# Variants of an antibody Fv against a DUF2622 domain-containing protein

The target is a DUF2622 domain-containing protein from Morganellaceae.

Target sequence: MSEYLVRVEIYDASIEDYEFLHNAMSGIGMYKSLHIQGLDLKALPDGTYFGASLLTAIALRDRVLAISRPLSSDEPSIFVAQVSDWASCLHSLN

Starting Fv: VH: QVQLVQSGAEVKKPGASVKVSCKASGYTFTYDFIHWVRQAPGQGLEWMGYIDPFTGNTKYAQNFQDRVTMTRDTSISTAYMELSRLRSDDTAVYYCARGSPSGTGFAMDYWGQGTTVTVSS VL: DIVMSQSPSSLSASVGDRVTITCKSSQSITLRYYGKNVLAWYQQKPGKSPKLLIYWADKLESGVPDRFSGSGSGTDFTLTISSLQPEDFATYYCQQSFNLFTFGQGTKLEIK

Folding the sequences together gives this model.
Amino acid sequence: MSEYLVRVEIYDASIEDYEFLHNAMSGIGMYKSLHIQGLDLKALPDGTYFGASLLTAIALRDRVLAISRPLSSDEPSIFVAQVSDWASCLHSLN
Amino acid sequence: QVQLVQSGAEVKKPGASVKVSCKASGYTFTYDFIHWVRQAPGQGLEWMGYIDPFTGNTKYAQNFQDRVTMTRDTSISTAYMELSRLRSDDTAVYYCARGSPSGTGFAMDYWGQGTTVTVSS
Amino acid sequence: DIVMSQSPSSLSASVGDRVTITCKSSQSITLRYYGKNVLAWYQQKPGKSPKLLIYWADKLESGVPDRFSGSGSGTDFTLTISSLQPEDFATYYCQQSFNLFTFGQGTKLEIK
Repeated sequence: MSEYLVRVEIYDASIEDYEFLHNAMSGIGMYKSLHIQGLDLKALPDGTYFGASLLTAIALRDRVLAISRPLSSDEPSIFVAQVSDWASCLHSLN
Repeated sequence: QVQLVQSGAEVKKPGASVKVSCKASGYTFTYDFIHWVRQAPGQGLEWMGYIDPFTGNTKYAQNFQDRVTMTRDTSISTAYMELSRLRSDDTAVYYCARGSPSGTGFAMDYWGQGTTVTVSS
Repeated sequence: DIVMSQSPSSLSASVGDRVTITCKSSQSITLRYYGKNVLAWYQQKPGKSPKLLIYWADKLESGVPDRFSGSGSGTDFTLTISSLQPEDFATYYCQQSFNLFTFGQGTKLEIK
């Protein structure tokens, strides 16, 4: 099981398109919020998702592309990174 | 609604191969992983490997790596497990099980009925 | 491979009892940043396929009675049945998916 950070940029998308994107991303185990141990639930920056998966980085990218391409006027910009270390300054959701 | 239906029981001699099928219905076949798990008589569960039907990529348990092949046919929503160079200790019930990336962390939420494979001389 | 050790190997209990089954992993199965424990619990009745009860160590699968609960972190995990019912007679397996997949040896629960 690997931990991934995913950044997705879609173009000319409506509010409804972003809501669809967030729901579809949660359907592959990628969430726009993050629980940091010992801290409150945190919001990731816009278009940023975190989760754990058995998918390879390439397989995860391909699923993100399938989700995001219909929502974007231009080819989506997608970056998938397996996390080994990170640091953050994030806002709490509650 | 979600259903995994496996092929019927098999009797094999040592040195032969067996290929078990697992037909999925009630969900989009390519969205979820298929695991294969076996259980020898009176024994516990032993994970053999998985396939991602979307890519065809597989991962095998080390002790099966050189004898197992997992494949799928997306046009008929069917996964396959083939075990070669059979031994008497390969006698077991073989299960397929679904693992979803959504929410359960690939836990095996739906299981096939099992396929009994008997290896005897 | 991560070894999963269950305790006890078998137990007998009466309807209405609280039952606790433990599972220990040979190393931590907590995801460092996601913070979840990659542990599932399965129930298997004689002659039947296993059934998922719990995932992420403490999340109840849909359709599973709420008398089942999971807890634990790191290496030490428990499955609890708060009030044993006749249909809970089964063998229970824990399983990790932190690195590959490994099942515990099982715990057979018999009704007195």

All structures and outcomes described here are model predictions rather than experimental results.

## L to F at position L:31

The first variant changes L to F at position L:31 (H: and L: mark the heavy and light chains, target residues are unprefixed, and each chain is numbered sequentially). This CDR-L1 leucine rests against M1 and E3.

Predicted affinity is roughly maintained, and the starting Fv remains the working design. Phenylalanine keeps M1 and trades E3 for A52. L:Y34 gains hydrogen bonds to the backbone of F50 and G51 while H:F106 leaves S53, so gains and losses may cancel.

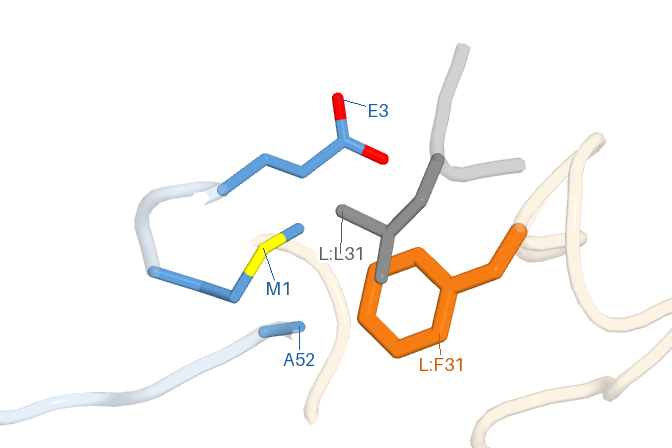
L to F at position L:31 beside M1, E3 and A52, with the old side chain gray, the new one orange and target residues blue. Here and below, any dashes link polar atoms that lie close in one sampled model; the description keeps to bonds found in a majority of the models.

## P to I at position H:101

In CDR-H3, isoleucine replaces a proline that lies against I28.

The modelled hold on the target stays about as it was, and the change is not kept. The new residue contacts L55 and makes backbone hydrogen bonds with S53 and L54, while H:S102 bonds to the backbone of G29. Losing proline's rigidity may offset these additions.

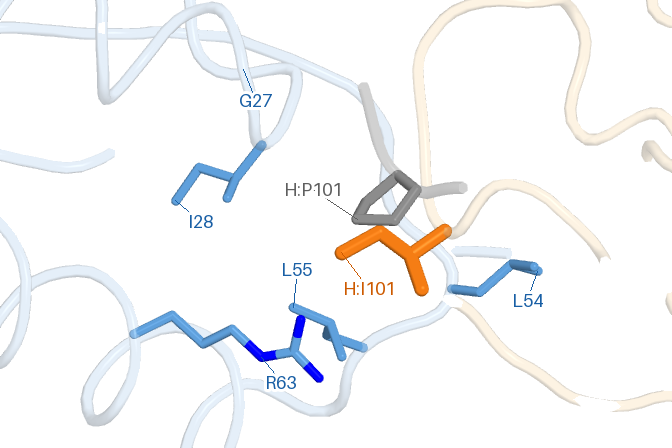
P to I at position H:101, with G27, I28, L54, L55 and R63.

## L to K at position L:31

The leucine touching M1 and E3 now becomes lysine.

Predicted affinity is compromised, so leucine stays. The variant cannot be placed reliably on the target, leaving its contacts unknown. Since phenylalanine is tolerated, the site may prefer a nonpolar side chain despite the nearby acid E3.

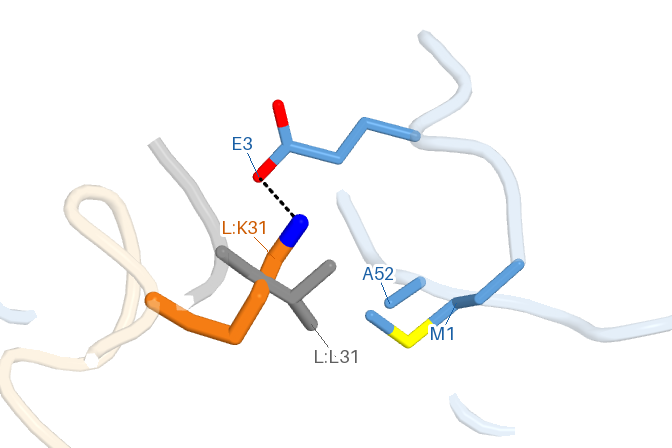
L to K at position L:31, with M1, E3 and A52.

## Y to T at position H:50 and F to I at position H:54

Two CDR-H2 aromatics are replaced together: H:Y50, which leans on L54, and H:F54, which lies against R63.

With both changes in place, the binder is expected to bind far worse, and neither is retained. No dependable model of the complex emerges. Threonine may be too short to cover L54, but the two effects cannot be separated.

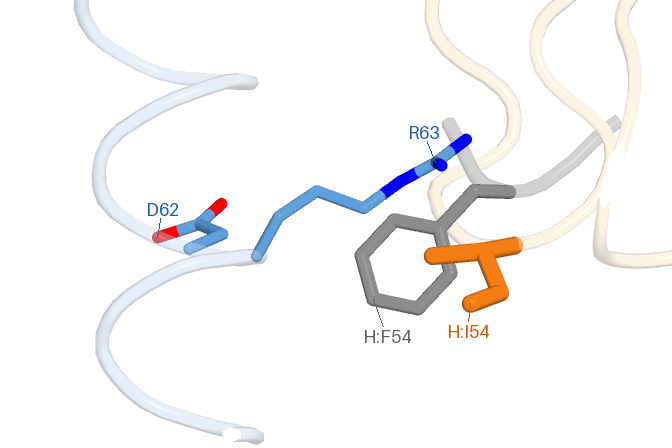
F to I at position H:54, with D62 and R63.

## F to D at position H:54

Here only the phenylalanine against R63 changes, becoming aspartate.

The prediction is a large improvement, and this variant becomes the working design. Aspartate makes no persistent target contact, so direct contacts do not explain the gain. A small, negatively charged side chain may suit the surroundings of the positive R63 better than a hydrophobic ring does.

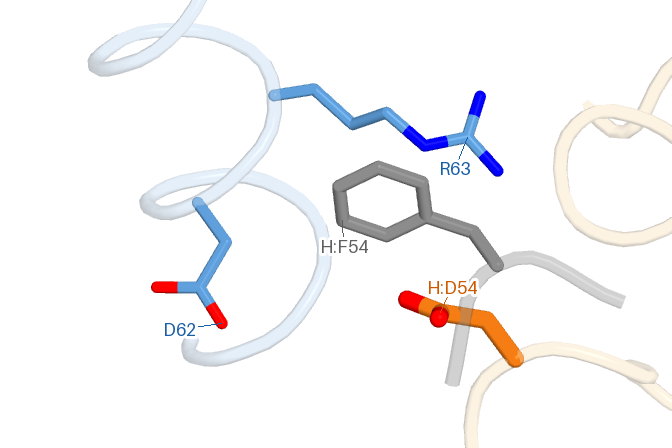
F to D at position H:54, with D62 and R63.

## P to D at position H:101 and Y to M at position L:33

In the new working design, H:P101 touches L55 and shares a backbone hydrogen bond with L54. L:Y33, in CDR-L1, sits among E3, L34, F50 and W86, its backbone bonded to that of H35.

What this pair does to predicted binding is improve it, and both changes are carried forward. H:D101 hydrogen-bonds to S53 and the backbone of L54. L:M33 keeps most of tyrosine's partners, exchanging L34 for G51. H:Y50 and L:Y34 gain bonds to the target backbone, while H:Y31 loses R63 and H:S102 loses I28. Either aspartate's polar contacts or methionine's flexible fit could be responsible.

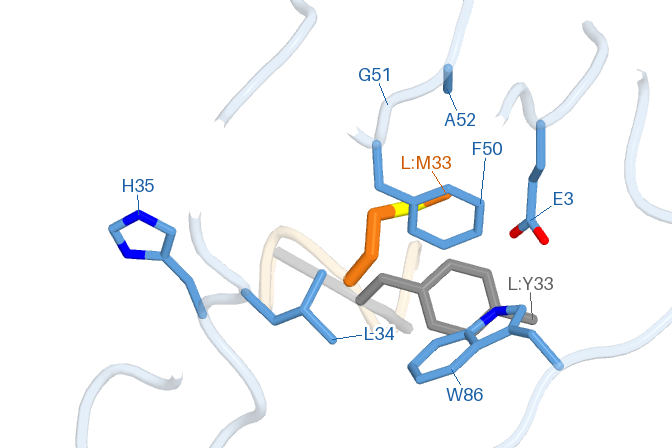
Y to M at position L:33, with E3, L34, H35, F50, G51, A52 and W86.

## Y to L at position L:34

Leucine replaces a CDR-L1 tyrosine that contacts Y31, G51 and A52 and hydrogen-bonds to the backbone of G29 and A52.

The variant's computed affinity decreases, and tyrosine is retained. Leucine reaches only F50 and G51, while L:R32 loses W86 and L:M33 loses E3. Hydrophobic bulk alone seems a poor substitute for a ring that carries a hydroxyl to the target backbone.

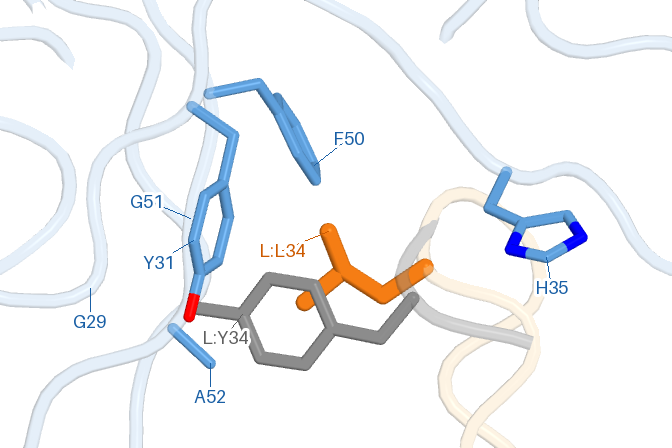
Y to L at position L:34, with G29, Y31, H35, F50, G51 and A52.

## D to Q at position H:52

This CDR-H2 aspartate, which now only grazes L55, A59 and R63, becomes glutamine.

The change leaves the predicted hold much the same and is set aside. The longer, neutral side chain settles against L55, but H:Y50 loses its bond to the backbone of L54. The charge here appears dispensable in this design.

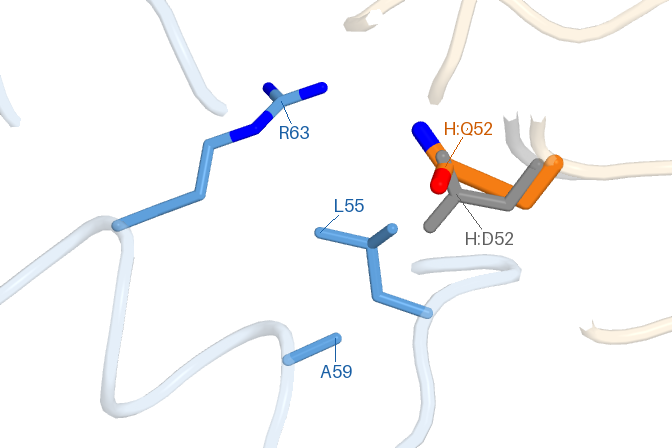
D to Q at position H:52, with L55, A59 and R63.

## S to V at position H:102

Valine replaces a CDR-H3 serine in marginal contact with I28, G29 and A52.

Predicted affinity is improved, and valine joins the working design. It fits against G29, where the absence of a side chain plausibly lets a compact nonpolar group approach closely. The gain comes although H:D101 loses S53 and H:Y50 loses its bond to L54, suggesting that neither interaction is essential.

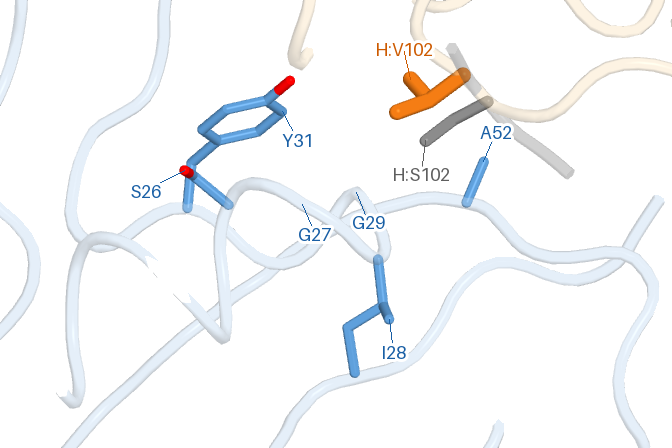
S to V at position H:102, with S26, G27, I28, G29, Y31 and A52.

## Y to N at position L:34

The tyrosine that bonds to G29 and A52 and lies against Y31, G51 and A52 is changed to asparagine.

With asparagine in place, the binder is predicted to bind worse, so the working design stands. L:N34 merely brushes H35, L:M33 loses E3, and L:G35 loses its backbone bond with H35. New heavy-chain contacts, including a salt bridge from H:D54 to R63, apparently do not compensate. Together with the leucine variant, this suggests a need for both tyrosine's reach and its hydrogen bonding.

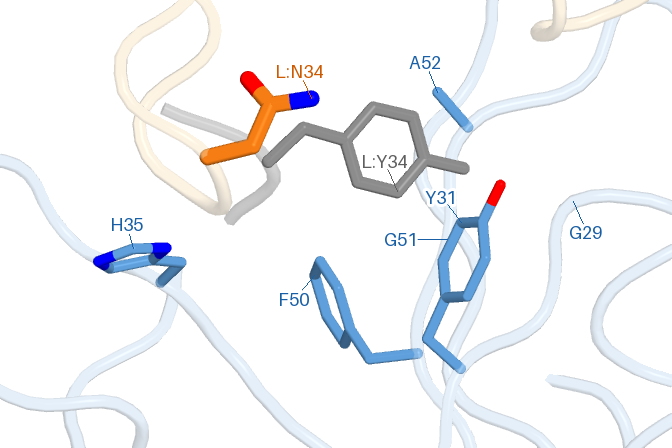
Y to N at position L:34, with G29, Y31, H35, F50, G51 and A52.

## D to Q at position H:101 and M to K at position L:33

Before these changes, H:D101 only skims G27, whereas L:M33 nestles among E3, F50, G51 and W86 and pairs its backbone with H35.

The prediction is a severe impairment, and both changes are dropped. The binding geometry is too uncertain to assign contacts. Burying lysine's charge beside F50 and W86 is a plausible cost, although glutamine may also contribute.

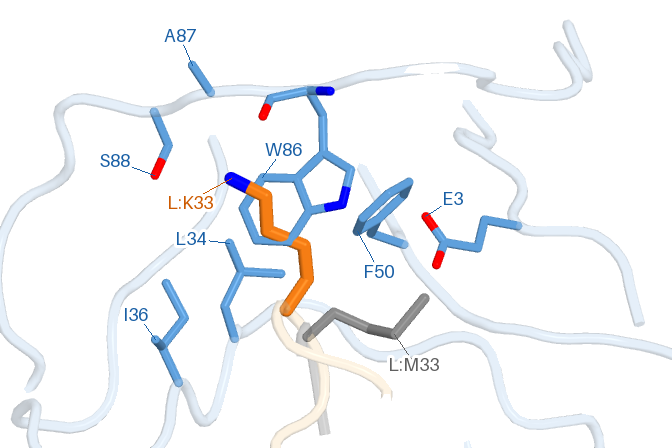
M to K at position L:33, laid onto the earlier design's pose, with E3, L34, I36, F50, W86, A87 and S88.

## V to K at position H:102 and M to Y at position L:33

Lysine replaces the valine on G29, and tyrosine replaces the methionine among E3, F50, G51 and W86.

The effect on computed binding is to reduce it sharply, and neither change is kept. H:K102 lies against G27 and I28. L:Y33 gives up E3 and reaches Y31 and A52, bonding to the latter's backbone. H:D101 regains its bonds to S53 and L54, but L:Y34 loses G51 and both hydrogen bonds. The adjacent tyrosines may compete for one site, though the loss could equally come from replacing valine.

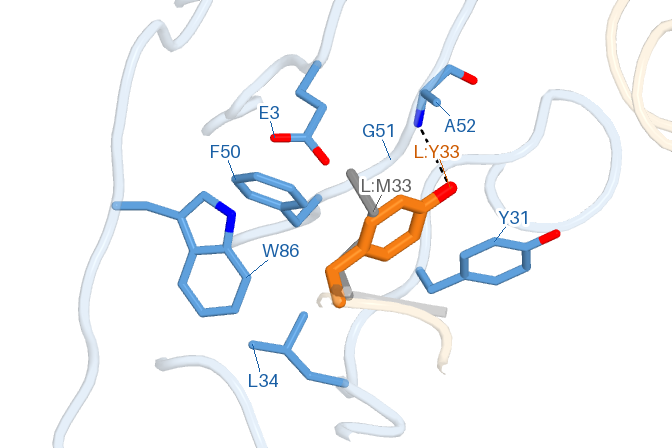
M to Y at position L:33, with E3, Y31, L34, F50, G51, A52 and W86.

## F to W at position H:33

In CDR-H1, the phenylalanine covering L54 and L55 becomes tryptophan.

Predicted affinity falls steeply, and phenylalanine stays. Tryptophan touches the same two leucines, so local contacts do not explain the result. L:G35 loses its backbone bond with H35, hinting that the larger ring shifts how the whole Fv sits.

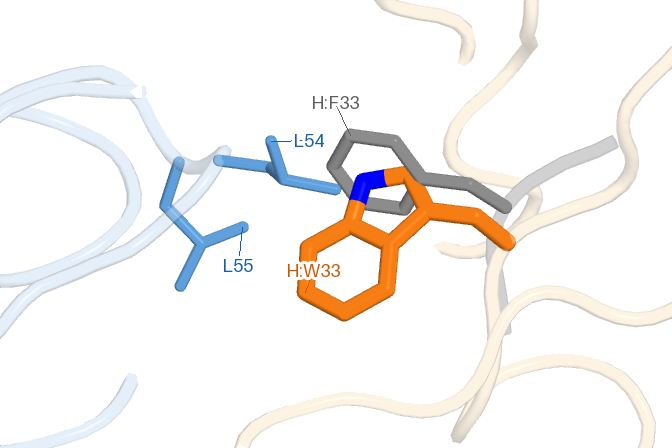
F to W at position H:33, with L54 and L55.

## R to S at position L:32

Serine replaces the CDR-L1 arginine that lies against W86.

This leaves the modelled hold far looser, and arginine is retained. Serine scarcely reaches H35 and W86, and the bond between L:G35 and H35 again disappears. Arginine's long, cationic side chain suits an indole ring and may steady the loop for backbone pairing.

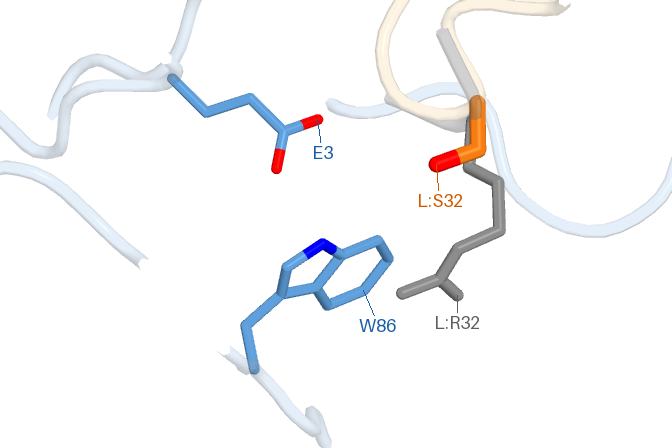
R to S at position L:32, with E3 and W86.

## N to S at position H:57 and L to G at position L:100

Both original residues are peripheral: H:N57 in CDR-H2 lightly touches T56, and L:L100 in CDR-L3 grazes M1.

Predicted affinity is compromised, and the pair is not adopted. Serine still brushes T56, while glycine has no lasting contact. H:D54 gains a salt bridge to R63, H:Y50 a bond to L54 and H:F106 a contact with A52, so the contacts explain the decline poorly. Glycine may loosen CDR-L3, but neither change is tested alone.

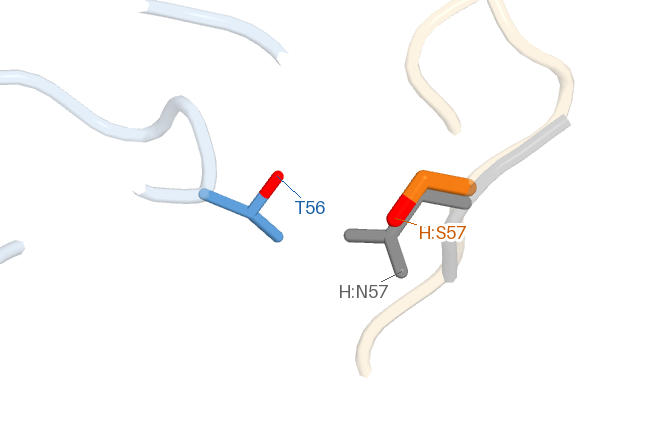
N to S at position H:57, with T56.

## The final design and what the predictions favor

The best design combines F to D at position H:54, P to D at position H:101, S to V at position H:102 and Y to M at position L:33. It is predicted to bind far better than the starting Fv, and its interface is modelled with confidence.

Final Fv: VH: QVQLVQSGAEVKKPGASVKVSCKASGYTFTYDFIHWVRQAPGQGLEWMGYIDPDTGNTKYAQNFQDRVTMTRDTSISTAYMELSRLRSDDTAVYYCARGSDVGTGFAMDYWGQGTTVTVSS VL: DIVMSQSPSSLSASVGDRVTITCKSSQSITLRMYGKNVLAWYQQKPGKSPKLLIYWADKLESGVPDRFSGSGSGTDFTLTISSLQPEDFATYYCQQSFNLFTFGQGTKLEIK

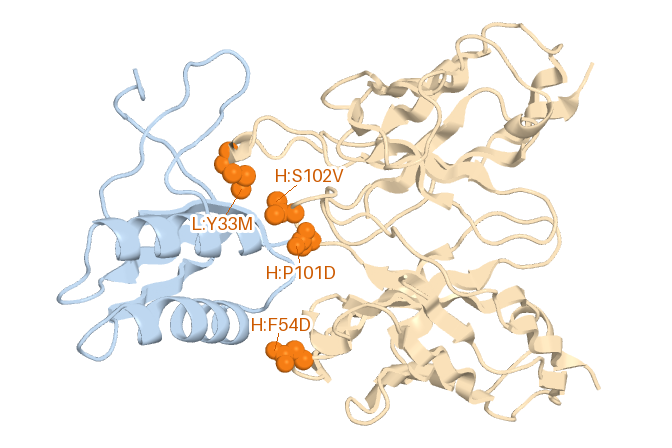
The final complex, with the target pale blue, the binder pale orange and side chains that differ from the start as orange spheres.

On the light chain, the predictions favor a closely fitted CDR-L1: a nonpolar residue at L:31, arginine at L:32 against W86, methionine at L:33 beside F50 and W86, and tyrosine at L:34 bonding to the backbone of G29 and A52. The backbones of L:M33 and L:G35 pair with H35. Support for L:M33, as for H:D101, comes only from paired changes.

Elsewhere they favor aromatic cover of L54 by H:F33, H:Y50, H:F106 and L:F101, a compact valine at H:102 against G29, and aspartate over phenylalanine at H:54. They disfavor enlarging H:F33 to tryptophan, shortening L:R32 or L:Y34, and placing lysine at L:31, or possibly at L:33 or H:102. Added heavy-chain contacts do not appear to make up for disturbing CDR-L1.